# A minibinder against a bacterial acyltransferase

The target was a bacterial acyltransferase.

Target sequence: MTRDMFGSEPWLVTFGDNVYVAAGVQFITHDGATIVLRKRVPDLEWTAPITIGNDVFLGLRALILPGVRIGDGSIVGAGAVVTRDVPDNSVVGGSPARRISSTDEYLEKMKAKSLGLGHLSGAEKDARLRELFDDNRSDDGRQEG

Starting binder: SPHVTRAARELGEELLAQLNRWAESEARVASGGTGEITAADLYEPELRFDEAGDPLVVVRRRQ

Here is the predicted structure of the unmutated complex.
Amino acid sequence: MTRDMFGSEPWLVTFGDNVYVAAGVQFITHDGATIVLRKRVPDLEWTAPITIGNDVFLGLRALILPGVRIGDGSIVGAGAVVTRDVPDNSVVGGSPARRISSTDEYLEKMKAKSLGLGHLSGAEKDARLRELFDDNRSDDGRQEG
Amino acid sequence: SPHVTRAARELGEELLAQLNRWAESEARVASGGTGEITAADLYEPELRFDEAGDPLVVVRRRQ
């Protein structure tokens, strides 16, 4: 049984349009640590909504904490622990998550590195990847017959 | 050779199921519990697999 990405209040999480969610992402709308202090403050609790904007990517196993807003066009890296709002057009990563670049800057970097294969899938893409990397080569000194 | 393993597909189906349940919860709130608005009226979560064969769900709003 995999863990549910939503806690007891799934209605506290809202998504915009075109949101990509990878496996293992969790939305944490409730601060469970407050229970440790309830002998001192019996009704202590923090629960807050999470808002995900439009055109957002949430990477593998990202954790989104209570009250966080993730702005439009933003990318959350794998394994990130998002403790604060993410502005629009931002790439964040790490634990706690920090801004790495704008999404526009990320796009320009990736355009320079692109293999041009994003429209392909399956065996066709595998074949092209084998052409590009050494694991398709049989021997540097041998002639293919 | 296939990009998507059996384990990846099972994980993806679970991911999709969780987002469909979320969409159902959203529809219940939107309809005030009457069932007049369904999850399919509001959202269209779609399971996909990325270049590595790992699951990804795209949450789209219905117009």

All structures and binding effects described here were computed rather than measured.

## The second strand and the first helix

The first trial made S25G/V58I in the binder. S25, in the first helix, had grazed target P10 and W11, while V58, in the second strand, had rested against target Y20. Following these substitutions, the complex showed improved predicted binding, and both were carried forward. G25 made no steady contact, and I58 stayed against Y20. The larger isoleucine may have covered that ring better, although its effect was not isolated.

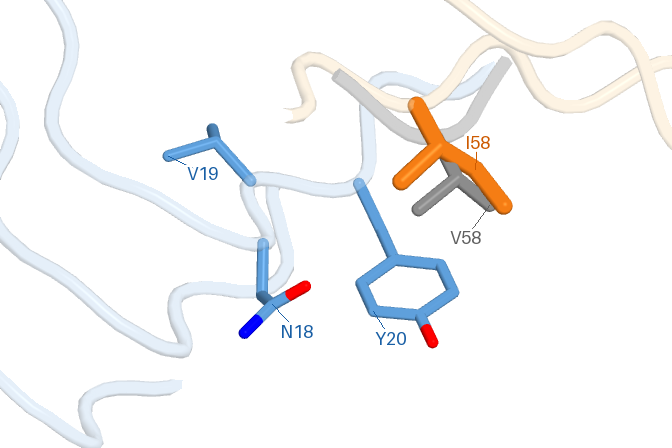
V58I beside target N18, V19 and Y20, with the old side chain gray, the new one orange and target residues blue. Here and below, any dashes link polar atoms that lie close in one sampled model; some don't hold up in repeat predictions, and the text doesn't count them.

Trial 2 made E51A/V57F. The binder's loop residue E51 had formed a salt bridge with target K125, and V57 had paired its backbone with target V21. This binder was a weaker predicted hit than the best design so far and was set aside. F57 kept the pairing and reached target M5, but A51 lost touch with the target, so the missing charge pair was a plausible cost.

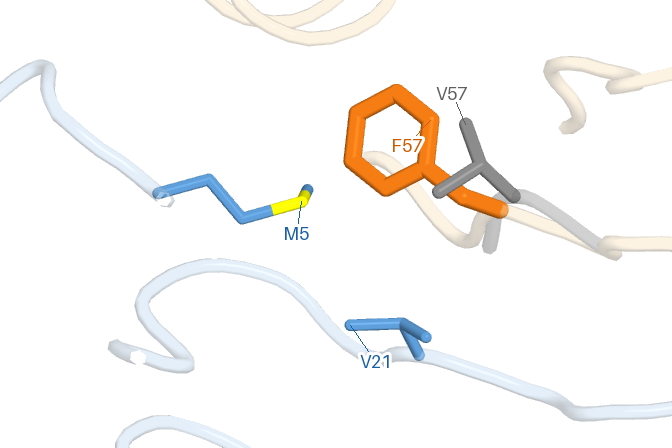
V57F with target M5 and V21.

Trial 3 made L15M/L19F/E26V along the helix. L15 had touched target M5 and A23, L19 had lain against target M5, F6 and F15, and E26 had brushed target W11 and V13. This binder was predicted to bind more strongly, and it became the best design so far. M15 kept only A23 and V26 remained peripheral, while F19 added target V21. Binder V29 now met target W11, and binder Y43 engaged target F15. Fuller filling of the hydrophobic patch probably helped, though the three substitutions shared the credit.

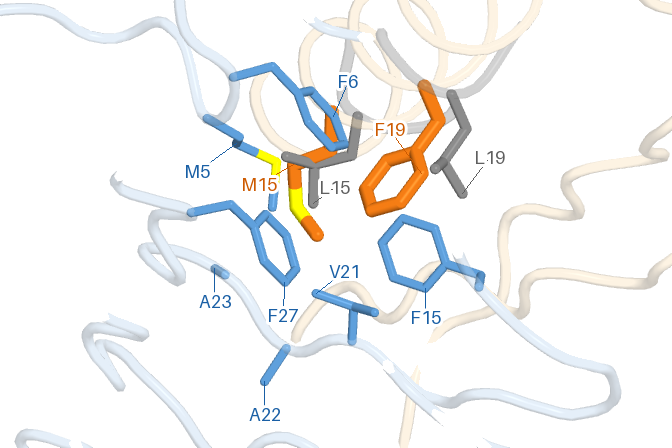
L19F and L15M among target M5, F6, F15, V21, A22, A23 and F27.

Trial 4 made F19Y/E51Y, altering the binder's ring among target M5, F6, F15 and V21 and its salt bridge to target K125. The target was expected to be bound less well than by the best design so far. Y19 kept the same neighbors, while Y51 lay against target K125, D126 and L129 and hydrogen-bonded to D126. These gains apparently did not offset the lost salt bridge, a hydroxyl in nonpolar surroundings, or both.

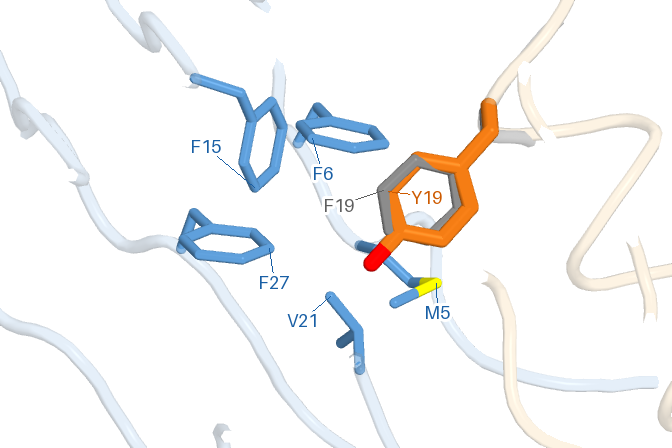
F19Y among target M5, F6, F15, V21 and F27.

Trial 5 made M15Q/V29R, where M15 had touched target A23 and V29 target W11. What the pair produced was weaker predicted binding. Q15 met target M5 and hydrogen-bonded to the backbone of target G24, and R29 stayed against W11. Binder Y43 lost its nonpolar contact with target F15. Placing polar groups at two hydrophobic contacts may have cost more than the new bond returned.

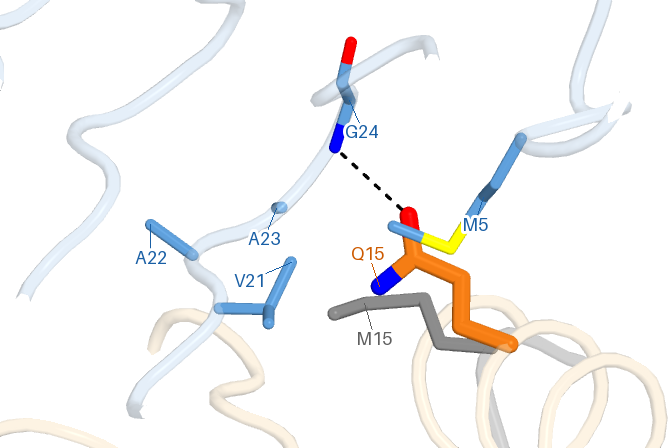
M15Q near target M5, V21, A22, A23 and G24.

## Around the backbone of target F15

Trial 6 made Y43F/R61K. Both original residues had hydrogen-bonded to the backbone of target F15; Y43 had also leaned on that residue, and R61 on target G16 and D17. Grafting the pair onto the best design so far loosened its predicted grip. K61 kept the G16 and D17 contacts, but F43 only grazed F15. Both hydrogen bonds to F15 were gone, which likely explained the decline.

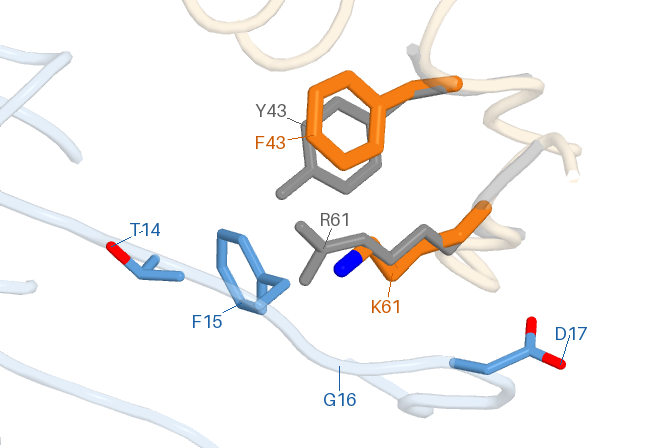
R61K and Y43F beside target T14, F15, G16 and D17.

Trial 7 replaced the same two partners of target F15 through Y43N/R61Y. The resulting complex showed severely impaired predicted binding. Y61 reproduced the arginine's contacts, including the bond to F15, whereas N43 merely skimmed target F15 and G16. Asparagine was probably too short to stand in for tyrosine, although a cost from losing the arginine could not be excluded.

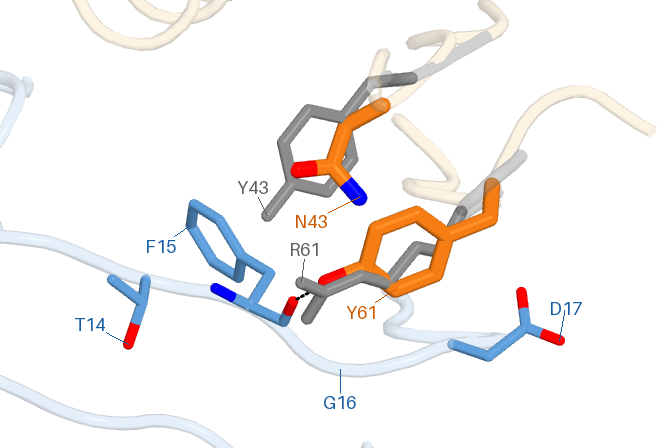
R61Y and Y43N beside target T14, F15, G16 and D17.

Trial 8 made V29Y/Y43L, at the binder's contacts with target W11 and F15 respectively. This binder was a weaker predicted hit than the best design so far. Y29 still met W11 and L43 still met F15, but leucine could offer no hydrogen bond, and binder R61 lost contact with target G16. Nonpolar contact alone appeared insufficient at position 43.

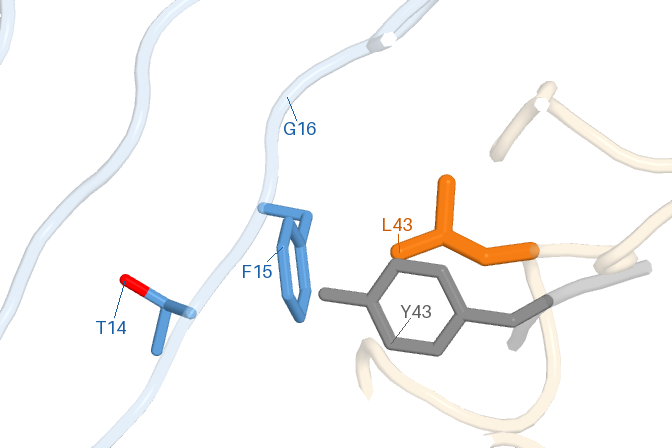
Y43L beside target T14, F15 and G16.

## The strand edge and the hydrophobic patch

Trial 9 made E51L/P55A/V57T. E51 had paired with target K125, P55 had grazed target V21, A22 and A23, and V57 had bonded to the V21 backbone. This binder was predicted to bind far more weakly than the best design so far. It could not be placed reliably on the target, so its contacts were unknown. Losing the charge pair while altering the start of the pairing strand may have been responsible.

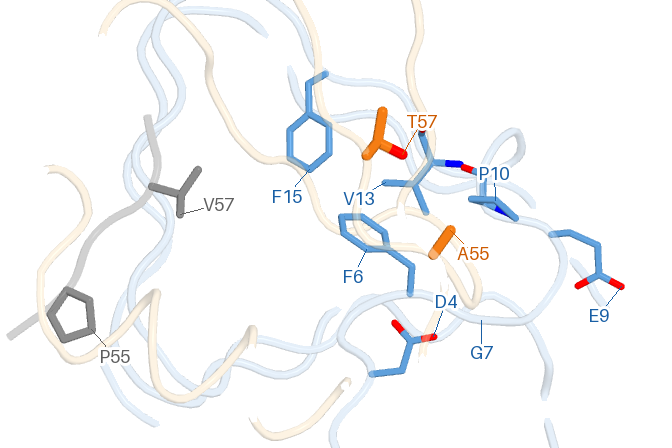
P55A and V57T, with the variant laid onto the earlier design's pose and target D4, F6, G7, E9, P10, V13 and F15 drawn.

Trial 10 made F19Y/R60Q. F19 had occupied the patch around target F6 and F15, and R60 had hydrogen-bonded to target N18. The target was expected to be held less well than by the best design so far. Y19 again kept its neighbors, but Q60 only brushed target D17 and N18, and binder Q18 lost a bond to the backbone of target R3. Either the missing bonds or the added hydroxyl could have been the cause.

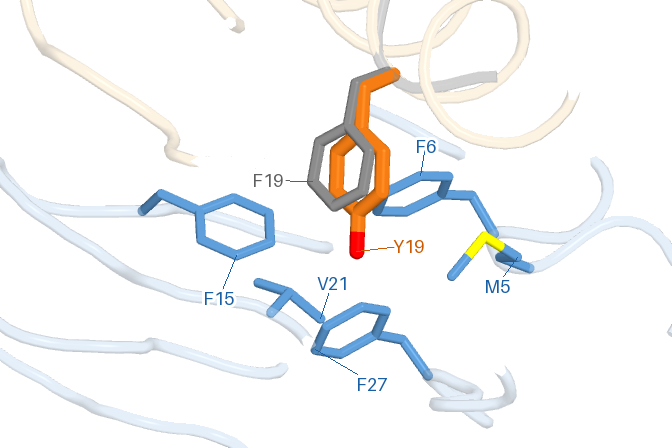
F19Y with target M5, F6, F15, V21 and F27.

Trial 11 made F19I/G25P/R60L. Here F19 had reached across the patch to target V21, G25 had lain near target P10 and W11, and R60 had bonded to target N18. The result was weaker predicted binding. I19 fell short of V21, P25 skimmed W11, and L60 touched N18 without a hydrogen bond. Binder V29 and Y43 also lost nonpolar contacts, perhaps because proline disturbed the helix.

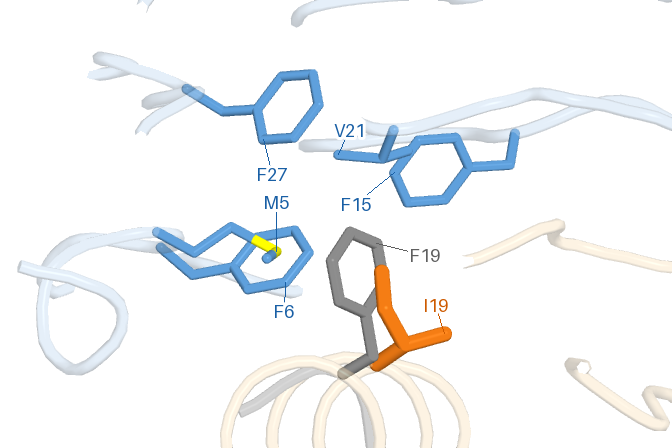
F19I with target M5, F6, F15, V21 and F27.

Trial 12 made E14R/V29P/R61F. E14 had grazed target R3, V29 had met target W11, and R61 had bonded to target F15 and D17. Adding these to the best design so far loosened its modelled grip. R14 brushed target T2, and P29 made no steady contact. F61 lay along target F15, G16 and D17, but neither it nor binder Y43 hydrogen-bonded to F15. Those losses, and possibly a helix distorted by proline, offered an explanation.

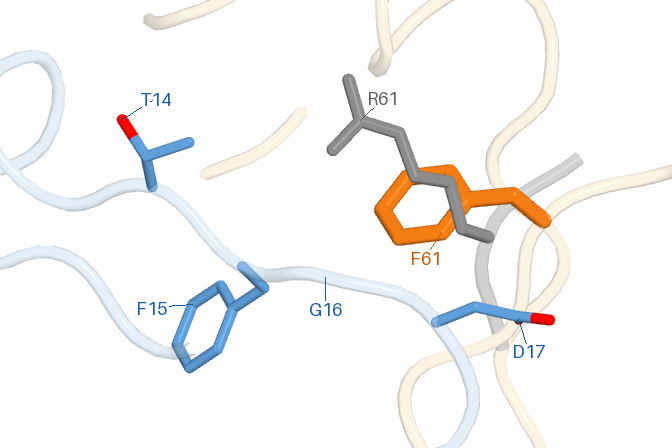
R61F beside target T14, F15, G16 and D17.

Trial 13 made F19N/Y43F/R61V, changing three binder residues that had all contacted target F15. The complex showed greatly impaired predicted binding. N19 only grazed target F6, F43 had no steady contact, and V61 kept target G16 and D17 without the bond to F15. A new salt bridge between binder R21 and target D4 apparently could not make up for vacating the patch and losing both bonds.

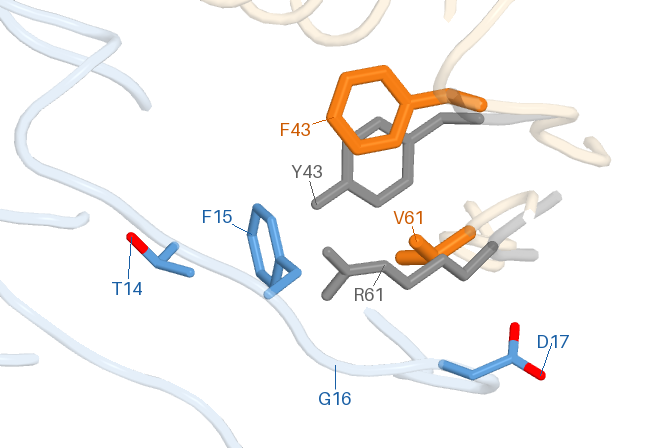
R61V and Y43F beside target T14, F15, G16 and D17.

Trial 14 made W22L/V57I. W22 had nestled against target F6, P10 and F15 and hydrogen-bonded to the backbone of target P10 and V13, while V57 had paired with target V21. This binder was a far weaker predicted hit than the best design so far. I57 kept its pairing, and L22 kept the three nonpolar neighbors but neither hydrogen bond. Loss of the large indole and its NH donor was the likelier cause.

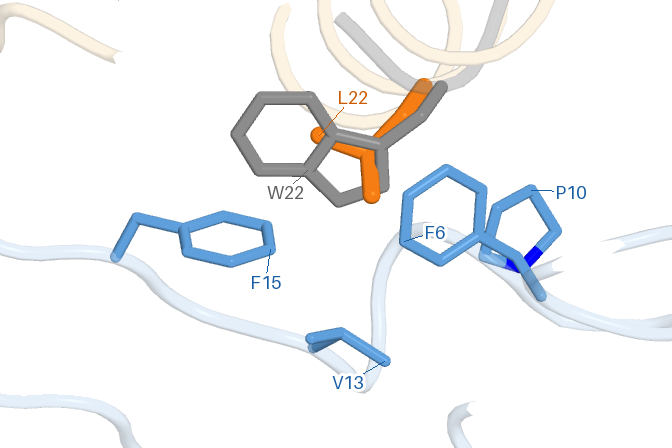
W22L among target F6, P10, V13 and F15.

Trial 15 made F19W/V29M/V59S. F19 had spanned the hydrophobic patch, V29 had touched target W11, and V59 had rested on target F15 while pairing with target N18 and V19. This binder was computed to bind much more weakly than the best design so far. W19 retained only F15, suggesting that it was too bulky, and M29 stayed against W11. S59 kept the pairing and added hydrogen bonds to the target backbone, but gave up the F15 contact. Those bonds seemed a poor exchange for nonpolar burial.

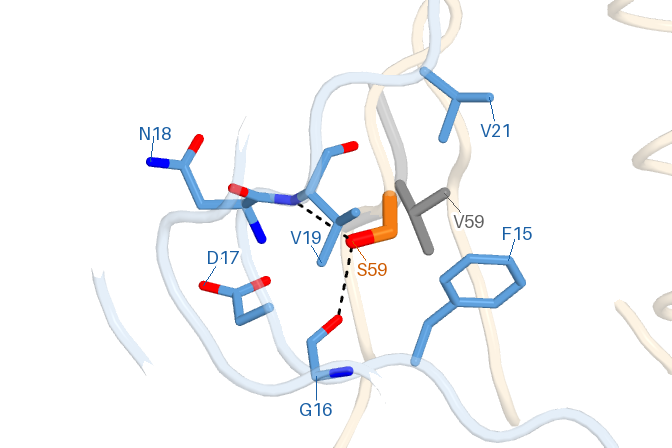
V59S beside target F15, G16, D17, N18, V19 and V21.

Trial 16 made L11F/W22Y. L11 had touched target A23, and W22 had bonded to target P10 and V13. The target was predicted to be bound less well than by the best design so far. F11 added target T2, while Y22 kept the nonpolar contacts and the V13 bond but lost the bond to P10. Tyrosine therefore looked like only a partial replacement for tryptophan.

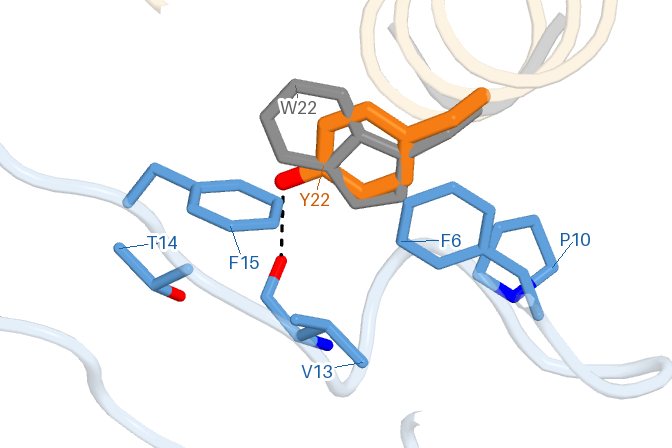
W22Y among target F6, P10, V13, T14 and F15.

## The loop and neighboring contacts

Trial 17 made E14K/R48M/E51D. E14 had brushed target R3, R48 had grazed target Y20, and E51 had paired with target K125. What these produced was essentially unaltered predicted binding, and they were not carried forward. K14 made no steady contact, M48 settled against Y20, and D51 preserved the salt bridge. The result suggested that either acidic side chain could serve at position 51.

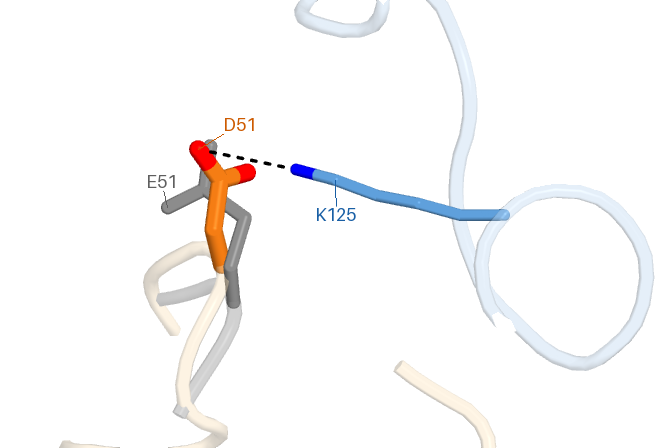
E51D with target K125.

Trial 18 made W22M/V26E. W22 had hydrogen-bonded to target P10 and V13, and V26 had skimmed both, along with target W11. Grafting these onto the best design so far weakened its predicted hold. M22 touched target F6, P10 and F15 without either bond, and E26 remained peripheral. The missing indole again seemed a likely cause, though the restored glutamate may have contributed.

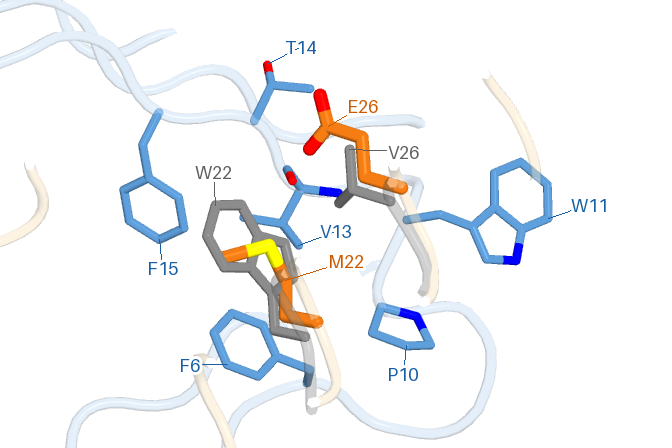
W22M and V26E near target F6, P10, W11, V13, T14 and F15.

Trial 19 made L56Q/I58T in the second strand, where L56 had touched target A22 and I58 target Y20. Following the change, the complex showed impaired predicted binding. Q56 met target V21 and A22, and T58 still met Y20. Lost contacts did not explain the outcome, but polar side chains may have suited this largely nonpolar surface less well.

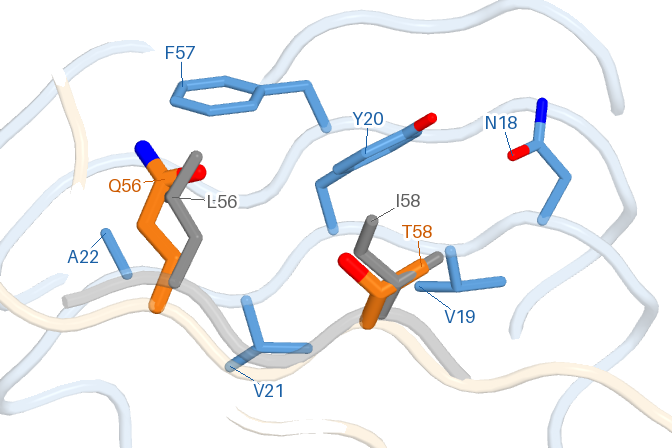
L56Q and I58T beside target N18, V19, Y20, V21, A22 and F57.

## What the target wants from a binder

The best design overall came from trial 3 and carried L15M/L19F/S25G/E26V/V58I. Its predicted binding was far better than that of the starting binder, and its interface was modelled with confidence.

Final binder: SPHVTRAARELGEEMLAQFNRWAEGVARVASGGTGEITAADLYEPELRFDEAGDPLVIVRRRQ

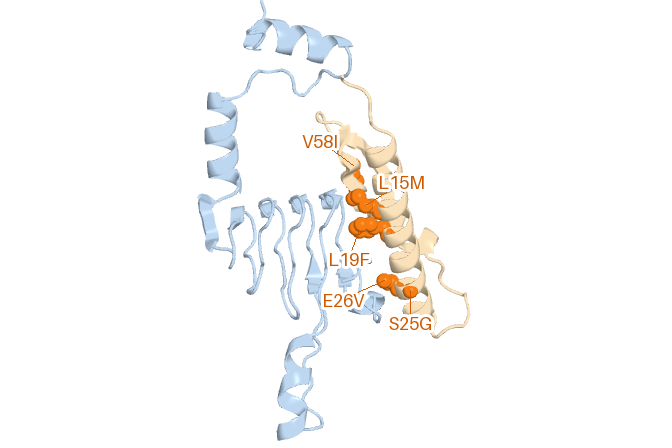
The whole final complex, with the target pale blue, the binder pale orange and side chains that differ from the start as orange spheres.

The predictions favored a helix that filled the patch formed by target M5, F6, P10, F15 and V21. Phenylalanine suited binder position 19, and tryptophan at 22 combined bulk with hydrogen bonds to the target backbone. Beside the helix, they favored a strand paired with target N18, V19 and V21, bearing nonpolar side chains at binder positions 56, 58 and 59. The preferred polar anchors were binder Y43 and R61 at the backbone of target F15, binder R60 at target N18, and an acid at position 51 facing target K125.

The predictions argued against removing those anchors, replacing W22, putting smaller, larger or more polar residues at position 19, or introducing proline at 25 or 29. Extra contacts elsewhere did not rescue such variants. Because every trial combined substitutions, these preferences remained inferences, best supported where several variants agreed.